Engineer: How does a nanobody cover a largely helical surface that mixes acids, arginines and exposed hydrophobic side chains? That is the problem posed by this ribosomal protein S18 acetylase RimI-like enzyme from Knoellia.

The target is: MTRLATPADVDVLLDLRVLMFTSMGTPLEALSDPAWRAEARAWLAAHVDHPATRIVVVEDGGEVVAGGVAEVLAGIPAPSMPRGRLGFISNVATFEHARGRGHGRAVMTDLVGWLEGDGDADRIDLAATEDGAHIYRTMGFTDAAFPTMRRFRP

The starting nanobody is: QVKLQQSGGGLVQPGGSLRLSCAASESVSNVISMGWYRQAPGNQRELVATIISGGVTDYADSVKGRFTISRDNAKNTVYLQMNNLEPGDTAVYYCNLSVLKSPFDLGRYWGQGTQVTVSS

Here is the predicted structure of the unmutated complex.
């Protein structure tokens, strides 16, 4: 059902990333910045076969309709991740016409399986939309104990 | 539903020029990007050029300096000016439009394709 992304999938993954952000409330103006889009395109192209990432897509009817990204990131070891190997899932989205067919769950099952297997992550974090959170809780995700705080550059 | 109508293309000698056009069937708002892709037989479809809201462009390395993407918002049309064409540019060219229809619905639309053949 899922397959590894290739360089030919980079632009559809970028569209899925835009969709993820808009569904989470990011304003269109912020997403129209050409600099971030160029950096994101370059990142995706460089990481389709990178050993510390897994990027997957779902095809339906010969077209990509869903995808997601997992990374293993280095952090300071802690009781919840004793080797400092943080798994992070992002870019999970499904185009509207293909929703309700289990594609989001298929993507998450693949990425979690990789992070717990070859990715060898200590803990898996993500940021969830309200709709996605119900699925993720059935997969063993729980809310973080304390809020994430952000400081933006002026 | 948005439909994309392509025109231009054809047979041209090496060093020649062509201009491709792609017109949207209706005015669209919240355009994320417009782009041109190409596919030669036996190959995967590859990016040629994109243009985003605000007019900023990006090009595949193989076409930089030879191809120019542009748009005419009044005509809902995107263009690809192809100069100094080489046999390696032979492919079917597709235009693409990505539109944010709502915060939860991003639509991707493709043109029907137009053949470009560069042959001596």
């Amino acid at each position: 059902m899922t397959r590894l992304a290739t360089p030919a999938d980079v632009d559809v993954l970028l569209d899925l990333r835009v969709l993820m952000f808009t569904s989470m409330g990011t304003p269109l103006e912020a997403l129209s910045d050409p600099a971030w889009r160029a950096e994101a395109r370059a990142w995706l192209a460089a990481h389709v076969d990178h050993p510390a990432t897994r990027i997957v897509v779902v095809e339906d009817g010969g077209e990509v309709v869903a995808g997601g990204v997992a990374e293993v990131l280095a952090g300071i070891p802690a009781p919840s991740m004793p080797r400092g190997r943080l798994g992070f899932i992002s870019n999970v989205a499904t185009f509207e016409h293909a929703r309700g067919r289990g594609h989001g769950r298929a993507v998450m099952t693949d990425l979690v399986g990789w992070l717990e297997g070859d990715g060898d992550a200590d803990r898996i974090d993500l940021a969830a939309t309200e709709d996605g959170a119900h699925i993720y809780r059935t997969m063993g995700f729980t809310d973080a104990a304390f809020p994430t705080m952000r400081r933006f550059r002026p | 539903q948005v439909k994309l109508q392509q025109s231009g293309g054809g047979l041209v000698q090496p060093g020649g020029s062509l201009r491709l056009s792609c017109a949207a069937s209706e005015s669209v708002s919240n355009v994320i990007s417009m782009g041109w892709y190409r596919q030669a037989p036996g190959n995967q479809r590859e990016l040629v050029a994109t243009i985003i809201s605000g007019g900023v462009t990006d090009y595949a390395d193989s076409v930089k300096g030879r191809f120019t993407i542009s748009r005419d918002n009044a005509k809902n049309t995107v263009y690809l000016q192809m100069n100094n064409l080489e046999p390696g540019d032979t492919a079917v060219y597709y235009c693409n439009l990505s539109v944010l229809k709502s915060p939860f619905d991003l639509g991707r639309y493709w043109g029907q394709g137009t053949q470009v053949t560069v042959s001596s």

Analyst: Every structure and binding outcome here comes from prediction, not measurement. Numbering is sequential along each chain, without an antibody scheme. Each trial makes swaps in the parent, the best binder so far.

Engineer: What does D58E/S98K do?

Analyst: It ranks better and becomes the parent. In CDR3, Ser98 hydrogen-bonds to target Asp15, whereas Lys98 forms salt bridges with both Asp11 and Asp15, despite lying near target Arg41. In CDR2, Glu58 keeps the bridge to Arg41. The added charge pairing plausibly helps, though neither swap is isolated.

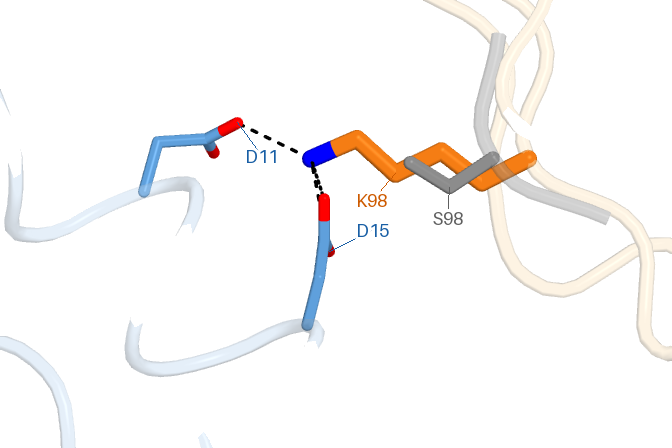
S98K is shown with the old side chain gray, the new one orange, and target Asp11 and Asp15 blue. Throughout, dashed lines are the polar contacts of just the one model drawn; the text follows the consensus of the predictions, so the two can differ.

Engineer: And I52H/K98R?

Analyst: The predicted effect is negative. Arg98 bridges the same acids. In CDR2, His52 keeps target Pro34 and Arg37 but loses Ser32, which now hydrogen-bonds to binder Ser53. These contacts leave the decline unexplained.

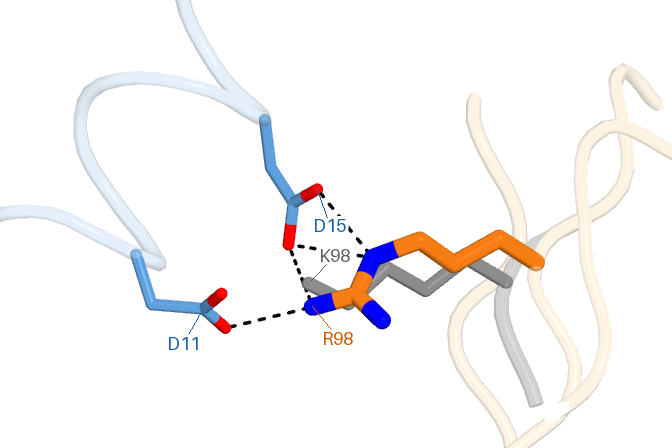
K98R is shown beside target Asp11 and Asp15.

Engineer: How about I52L/F104S?

Analyst: It ranks about the same, so the parent stays. Leu52 gives up target Ser32, and binder Leu106 loses target Val18. In CDR3, Ser104 sheds the ring's packing against target Ser23 but keeps the backbone hydrogen bond to target Arg99, suggesting the ring is dispensable.

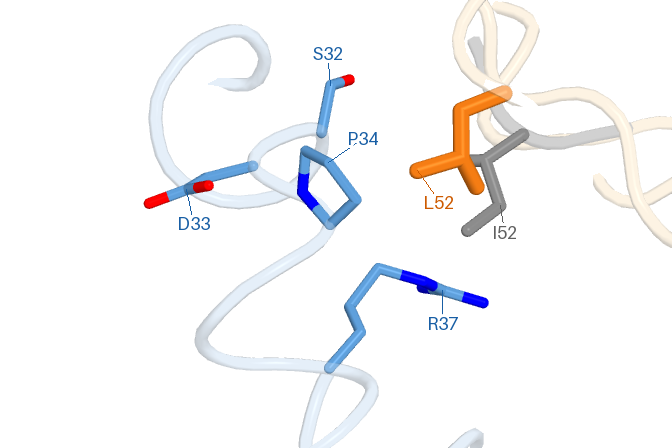
I52L appears with target Ser32, Pro34 and Arg37.

Engineer: What happens with S53T/E58Y?

Analyst: It is predicted to bind worse. Thr53, like serine, only grazes target Ser32. Tyr58 rests against target Arg41 where glutamate forms a salt bridge, and binder Leu106 loses target Val18. A neutral ring may be a poor substitute for that charge pair.

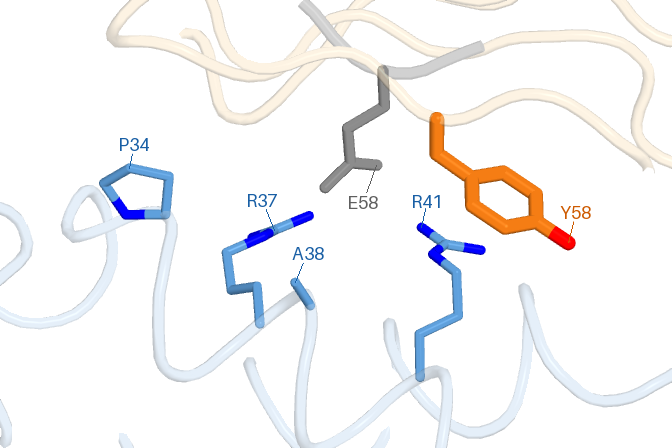
E58Y appears with target Pro34, Arg37 and Arg41.

Engineer: And N30F/I32P, in CDR1?

Analyst: It ranks far worse. Asn30's packing against target Leu28 disappears, as do Ile32's light touches on target Val18, Leu28 and Arg37. Neither replacement holds a contact, perhaps because proline's constrained backbone or phenylalanine's bulk reshapes the loop.

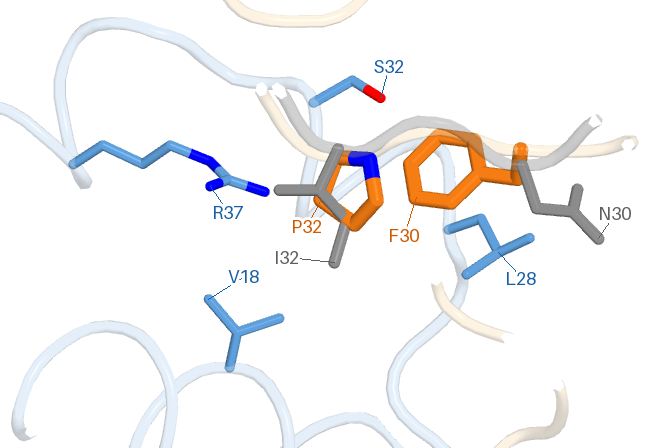
N30F/I32P is drawn with target Val18, Leu28, Ser32 and Arg37.

Engineer: What about I32L/L100I/F104S?

Analyst: It is predicted to bind more tightly, and all three swaps carry forward. Leu32 settles against target Val18, Leu28 and Leu31, a hydrophobic patch that isoleucine hardly reaches. CDR3's Ile100 keeps target Thr22 and Leu28, Ser104 keeps only the backbone bond, and binder Ile52 loses target Pro34. Leucine branches farther from the backbone and may fit the patch better, though this trial cannot assign credit.

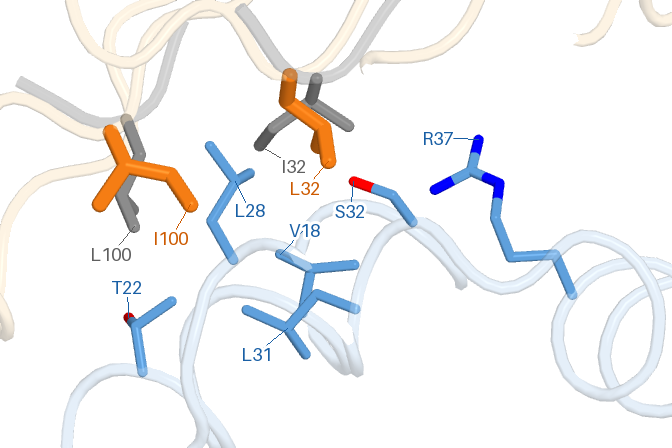
I32L/L100I is drawn with target Val18, Thr22, Leu28 and Leu31.

Engineer: How does K98E/S104T fare?

Analyst: It ranks far worse. No reliable binding arrangement emerges, so new contacts cannot be read. Repulsion is a likely cause, since an acid replaces the lysine paired with target Asp11 and Asp15.

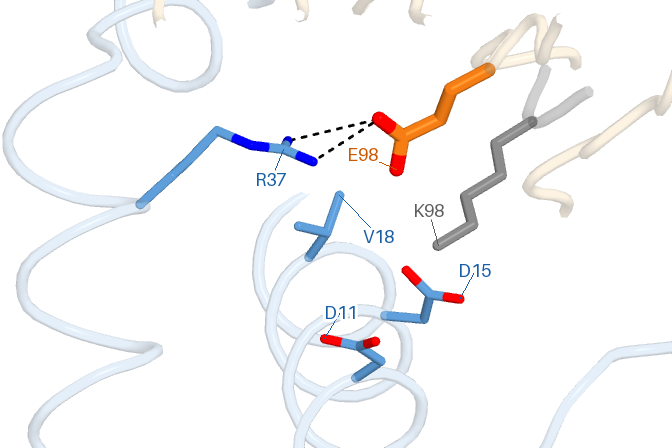
K98E is shown with target Asp11, Asp15, Val18 and Arg37.

Engineer: And I52L/S104D?

Analyst: The predicted effect is neutral, and neither swap is kept. Leu52 trades target Ser32 for Pro34, while binder Leu32 and Ser53 pick up that serine. Asp104 retains the backbone bond but approaches target Asp131, so repulsion may offset any gain.

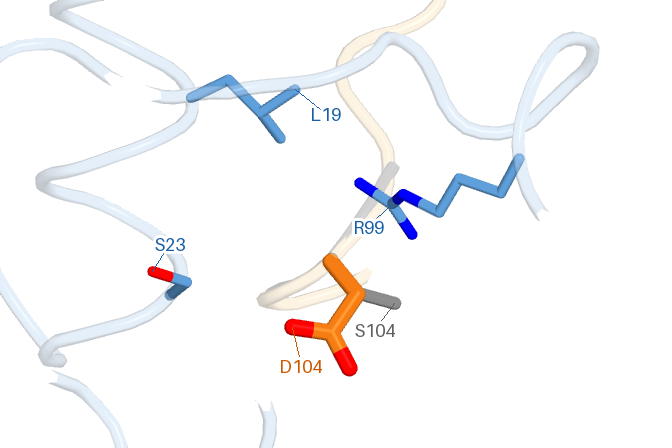
S104D appears beside target Leu19, Ser23 and Arg99.

Engineer: What does L32I/I52P/S104A do?

Analyst: It is predicted to destabilize the complex greatly. Ile32 merely brushes the hydrophobic patch, Pro52 exchanges target Ser32 and Arg37 for Pro34, and binder Glu58 loses a bridge to Arg37 that the parent has. Ala104 keeps the backbone bond, so the damage probably lies in CDR1 and CDR2.

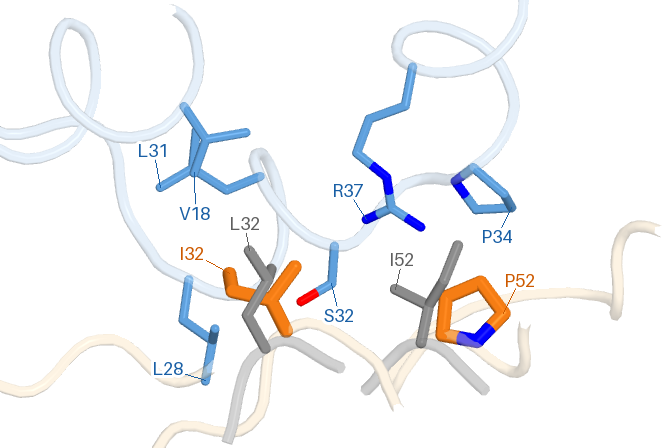
L32I/I52P appears with target Leu28, Leu31, Pro34 and Arg37.

Engineer: And L32I/E58D?

Analyst: It is predicted to bind more weakly. Ile32 holds only target Leu28, Asp58 loses the bridges to target Arg37 and Arg41, and binder Ile52 shifts onto target Pro34. Aspartate reaches Arg41 in the starting design, but seems too short in this setting.

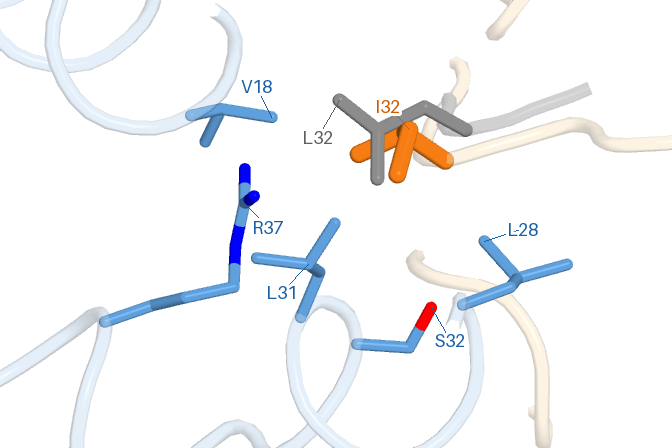
L32I is shown against target Val18, Leu28 and Leu31.

Engineer: What about E58S/K98P/I100M?

Analyst: The predicted effect is strongly negative, with no trustworthy placement of the binder. Losing the salt-bridging side chains at both 58 and 98 is a plausible cause, and proline may also distort CDR3. Methionine's part is unknown.

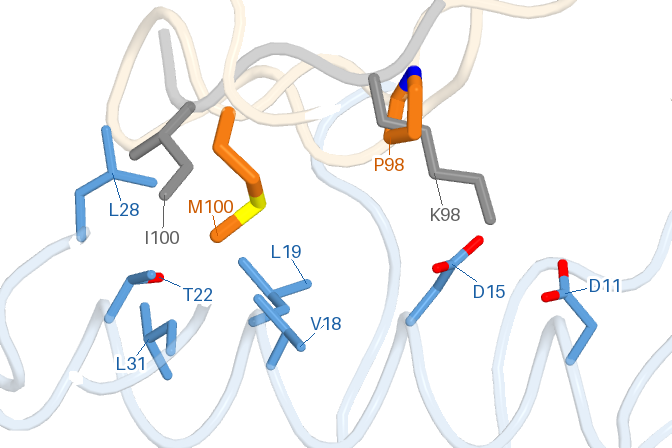
K98P/I100M, laid onto the parent's pose, appears with target Asp11, Asp15, Thr22 and Leu28.

Engineer: How does E58D/S104F compare?

Analyst: It ranks worse. Phe104 regains target Ser23, but Asp58 again loses both arginines, and binder Ile52 trades target Arg37 for Pro34. With Leu32 intact this time, the case for glutamate's extra reach grows.

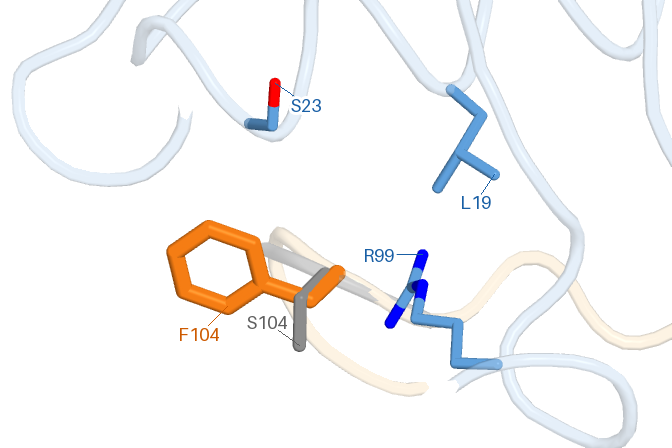
S104F is drawn beside target Leu19, Ser23 and Arg99.

Engineer: And V56L/R108F?

Analyst: It is predicted to destabilize the complex. In CDR2, Leu56 meets target Pro34 as valine does. In CDR3, Phe108 still lies against target Asp15 and Phe95 but cannot form arginine's salt bridge to Asp15. Binder Leu32 also loses target Leu28 and Leu31, and either loss could matter.

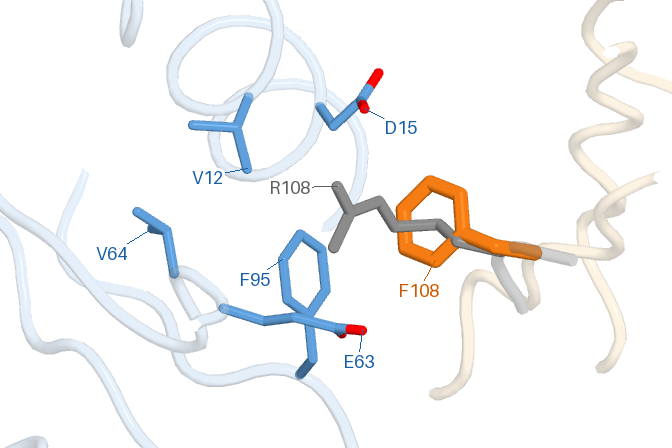
R108F is drawn with target Val12, Asp15 and Phe95.

Engineer: What happens with P103W/S104Y?

Analyst: It is predicted to bind worse. Trp103 adds packing against target Ser23, and Tyr104 against target Glu96 and Arg99. However, Pro103's backbone hydrogen bond to target Thr22 goes, as does Glu58's bridge to target Arg37. The extra aromatic surface apparently fails to compensate.

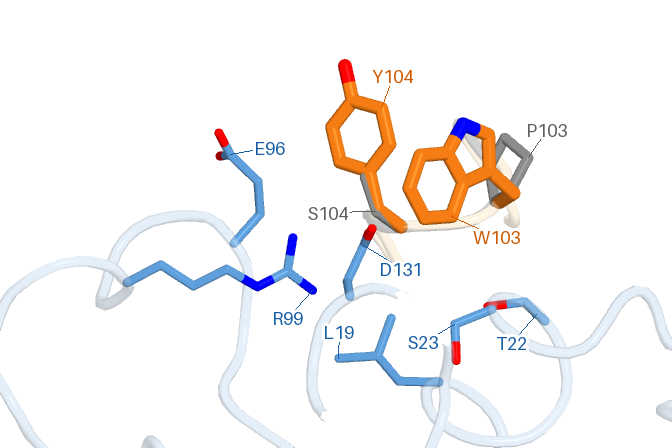
P103W/S104Y appears with target Thr22, Ser23, Glu96 and Arg99.

Engineer: And K98T/D105E?

Analyst: It is predicted to bind far more weakly. Thr98 forfeits both salt bridges and only skims target Asp15, while CDR3's Glu105 stays against target Glu96. Framework Tyr37 loses its hydrogen bond to target Asp11, and Glu58 its bridge to target Arg37. The missing positive charge is the likeliest cause.

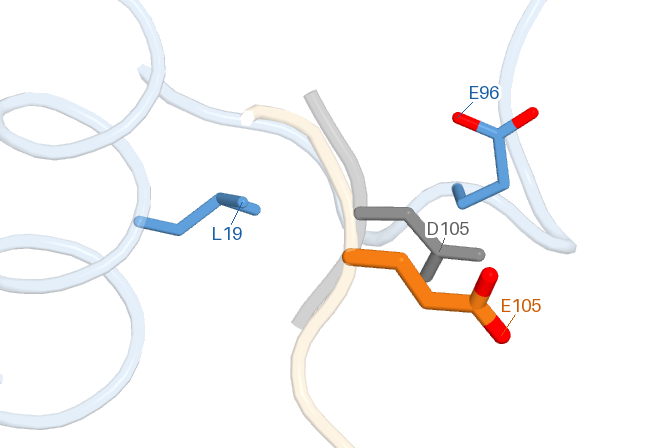
D105E is shown beside target Leu19 and Glu96.

Engineer: What about I52L/V56G?

Analyst: It is predicted to stabilize the complex and becomes the parent. Gly56 largely releases target Pro34, which Leu52 now covers along with target Ser32 and Arg37. That serine also gains packing from binder Leu32 and a hydrogen bond from Ser53. Earlier pairings with I52L are neutral, so removing valine may give leucine room to settle.

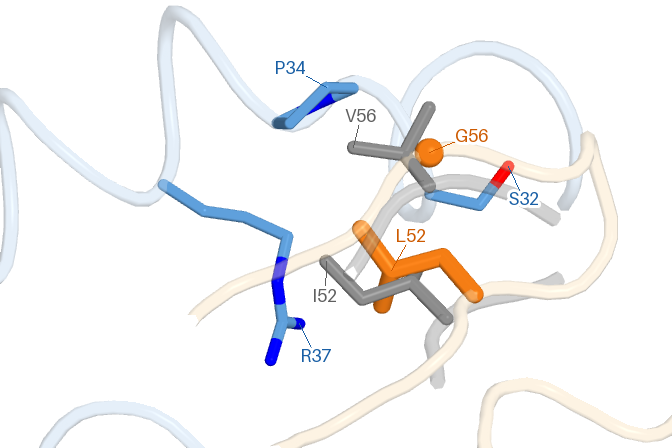
I52L/V56G is shown with target Ser32, Pro34 and Arg37.

Engineer: How does S53R/S104R/G107R fare?

Analyst: It ranks level with the parent and is not kept. Arg53 exchanges its hydrogen bond for packing against target Leu28 and a bridge to Glu29. Arg104 bridges target Asp131 but sits near the like-charged Arg99, and Arg107 scarcely reaches target Glu96. Binder Leu32, Ile100 and Arg108 each lose some packing, which may cancel the new polar contacts.

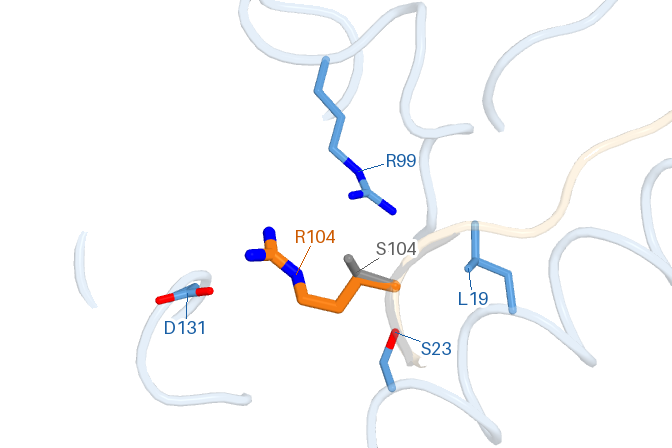
S104R appears with target Ser23, Arg99 and Asp131.

Engineer: And G54P/P103I?

Analyst: The predicted effect is negative. Ile103 preserves the backbone bonds to target Thr22 and Ser23. In CDR2, Pro54 presses on target Ser32, which glycine only grazes, but Ser53's hydrogen bond there vanishes. That loss, or altered stiffness in either loop, may be responsible.

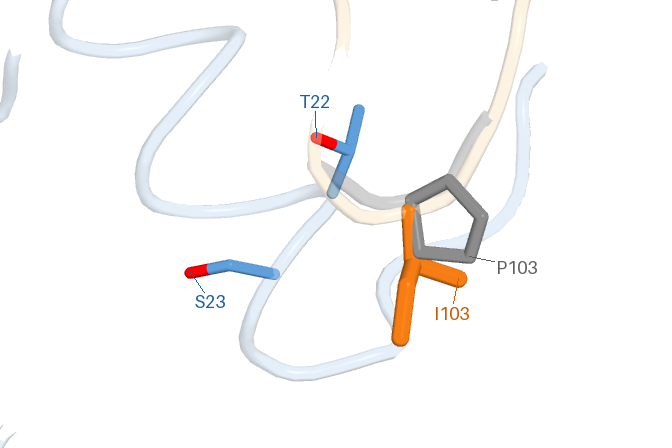
P103I is drawn beside target Thr22 and Ser23.

Engineer: Which design is best overall?

Analyst: The one carrying I32L/I52L/V56G/E58/S98K/L100I/F104S, where E58 comes from D58E. It ranks far better than the start, and its predicted interface is confident.

Its sequence is: QVKLQQSGGGLVQPGGSLRLSCAASESVSNVLSMGWYRQAPGNQRELVATILSGGGTEYADSVKGRFTISRDNAKNTVYLQMNNLEPGDTAVYYCNLKVIKSPSDLGRYWGQGTQVTVSS

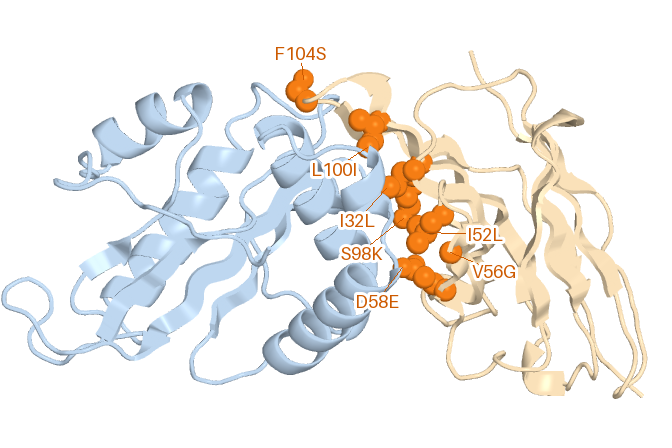
The whole complex shows the target pale blue, the binder pale orange, and side chains changed from the start as orange spheres.

Engineer: So what does this target want from a binder?

Analyst: The predictions favor long side chains with matched charges: Lys98 facing target Asp11 and Asp15, Arg108 facing Asp15, and Glu58 reaching target Arg37 and Arg41. They also favor aliphatic packing, with Leu32 on the target's Val18, Leu28 and Leu31 patch, Ile100 nearby, and Leu52, accompanied by Gly56, over target Pro34. Binder Tyr37 and Leu106 add contacts but are never varied.

Binder positions 103 and 104 bond through the backbone, and proline and serine suffice there. The predictions argue against removing the matched charges, shortening Glu58 or returning to isoleucine at 32. Every variant with a new proline also ranks worse, though always alongside other swaps, and added aromatic bulk or extra arginines bring no predicted gain.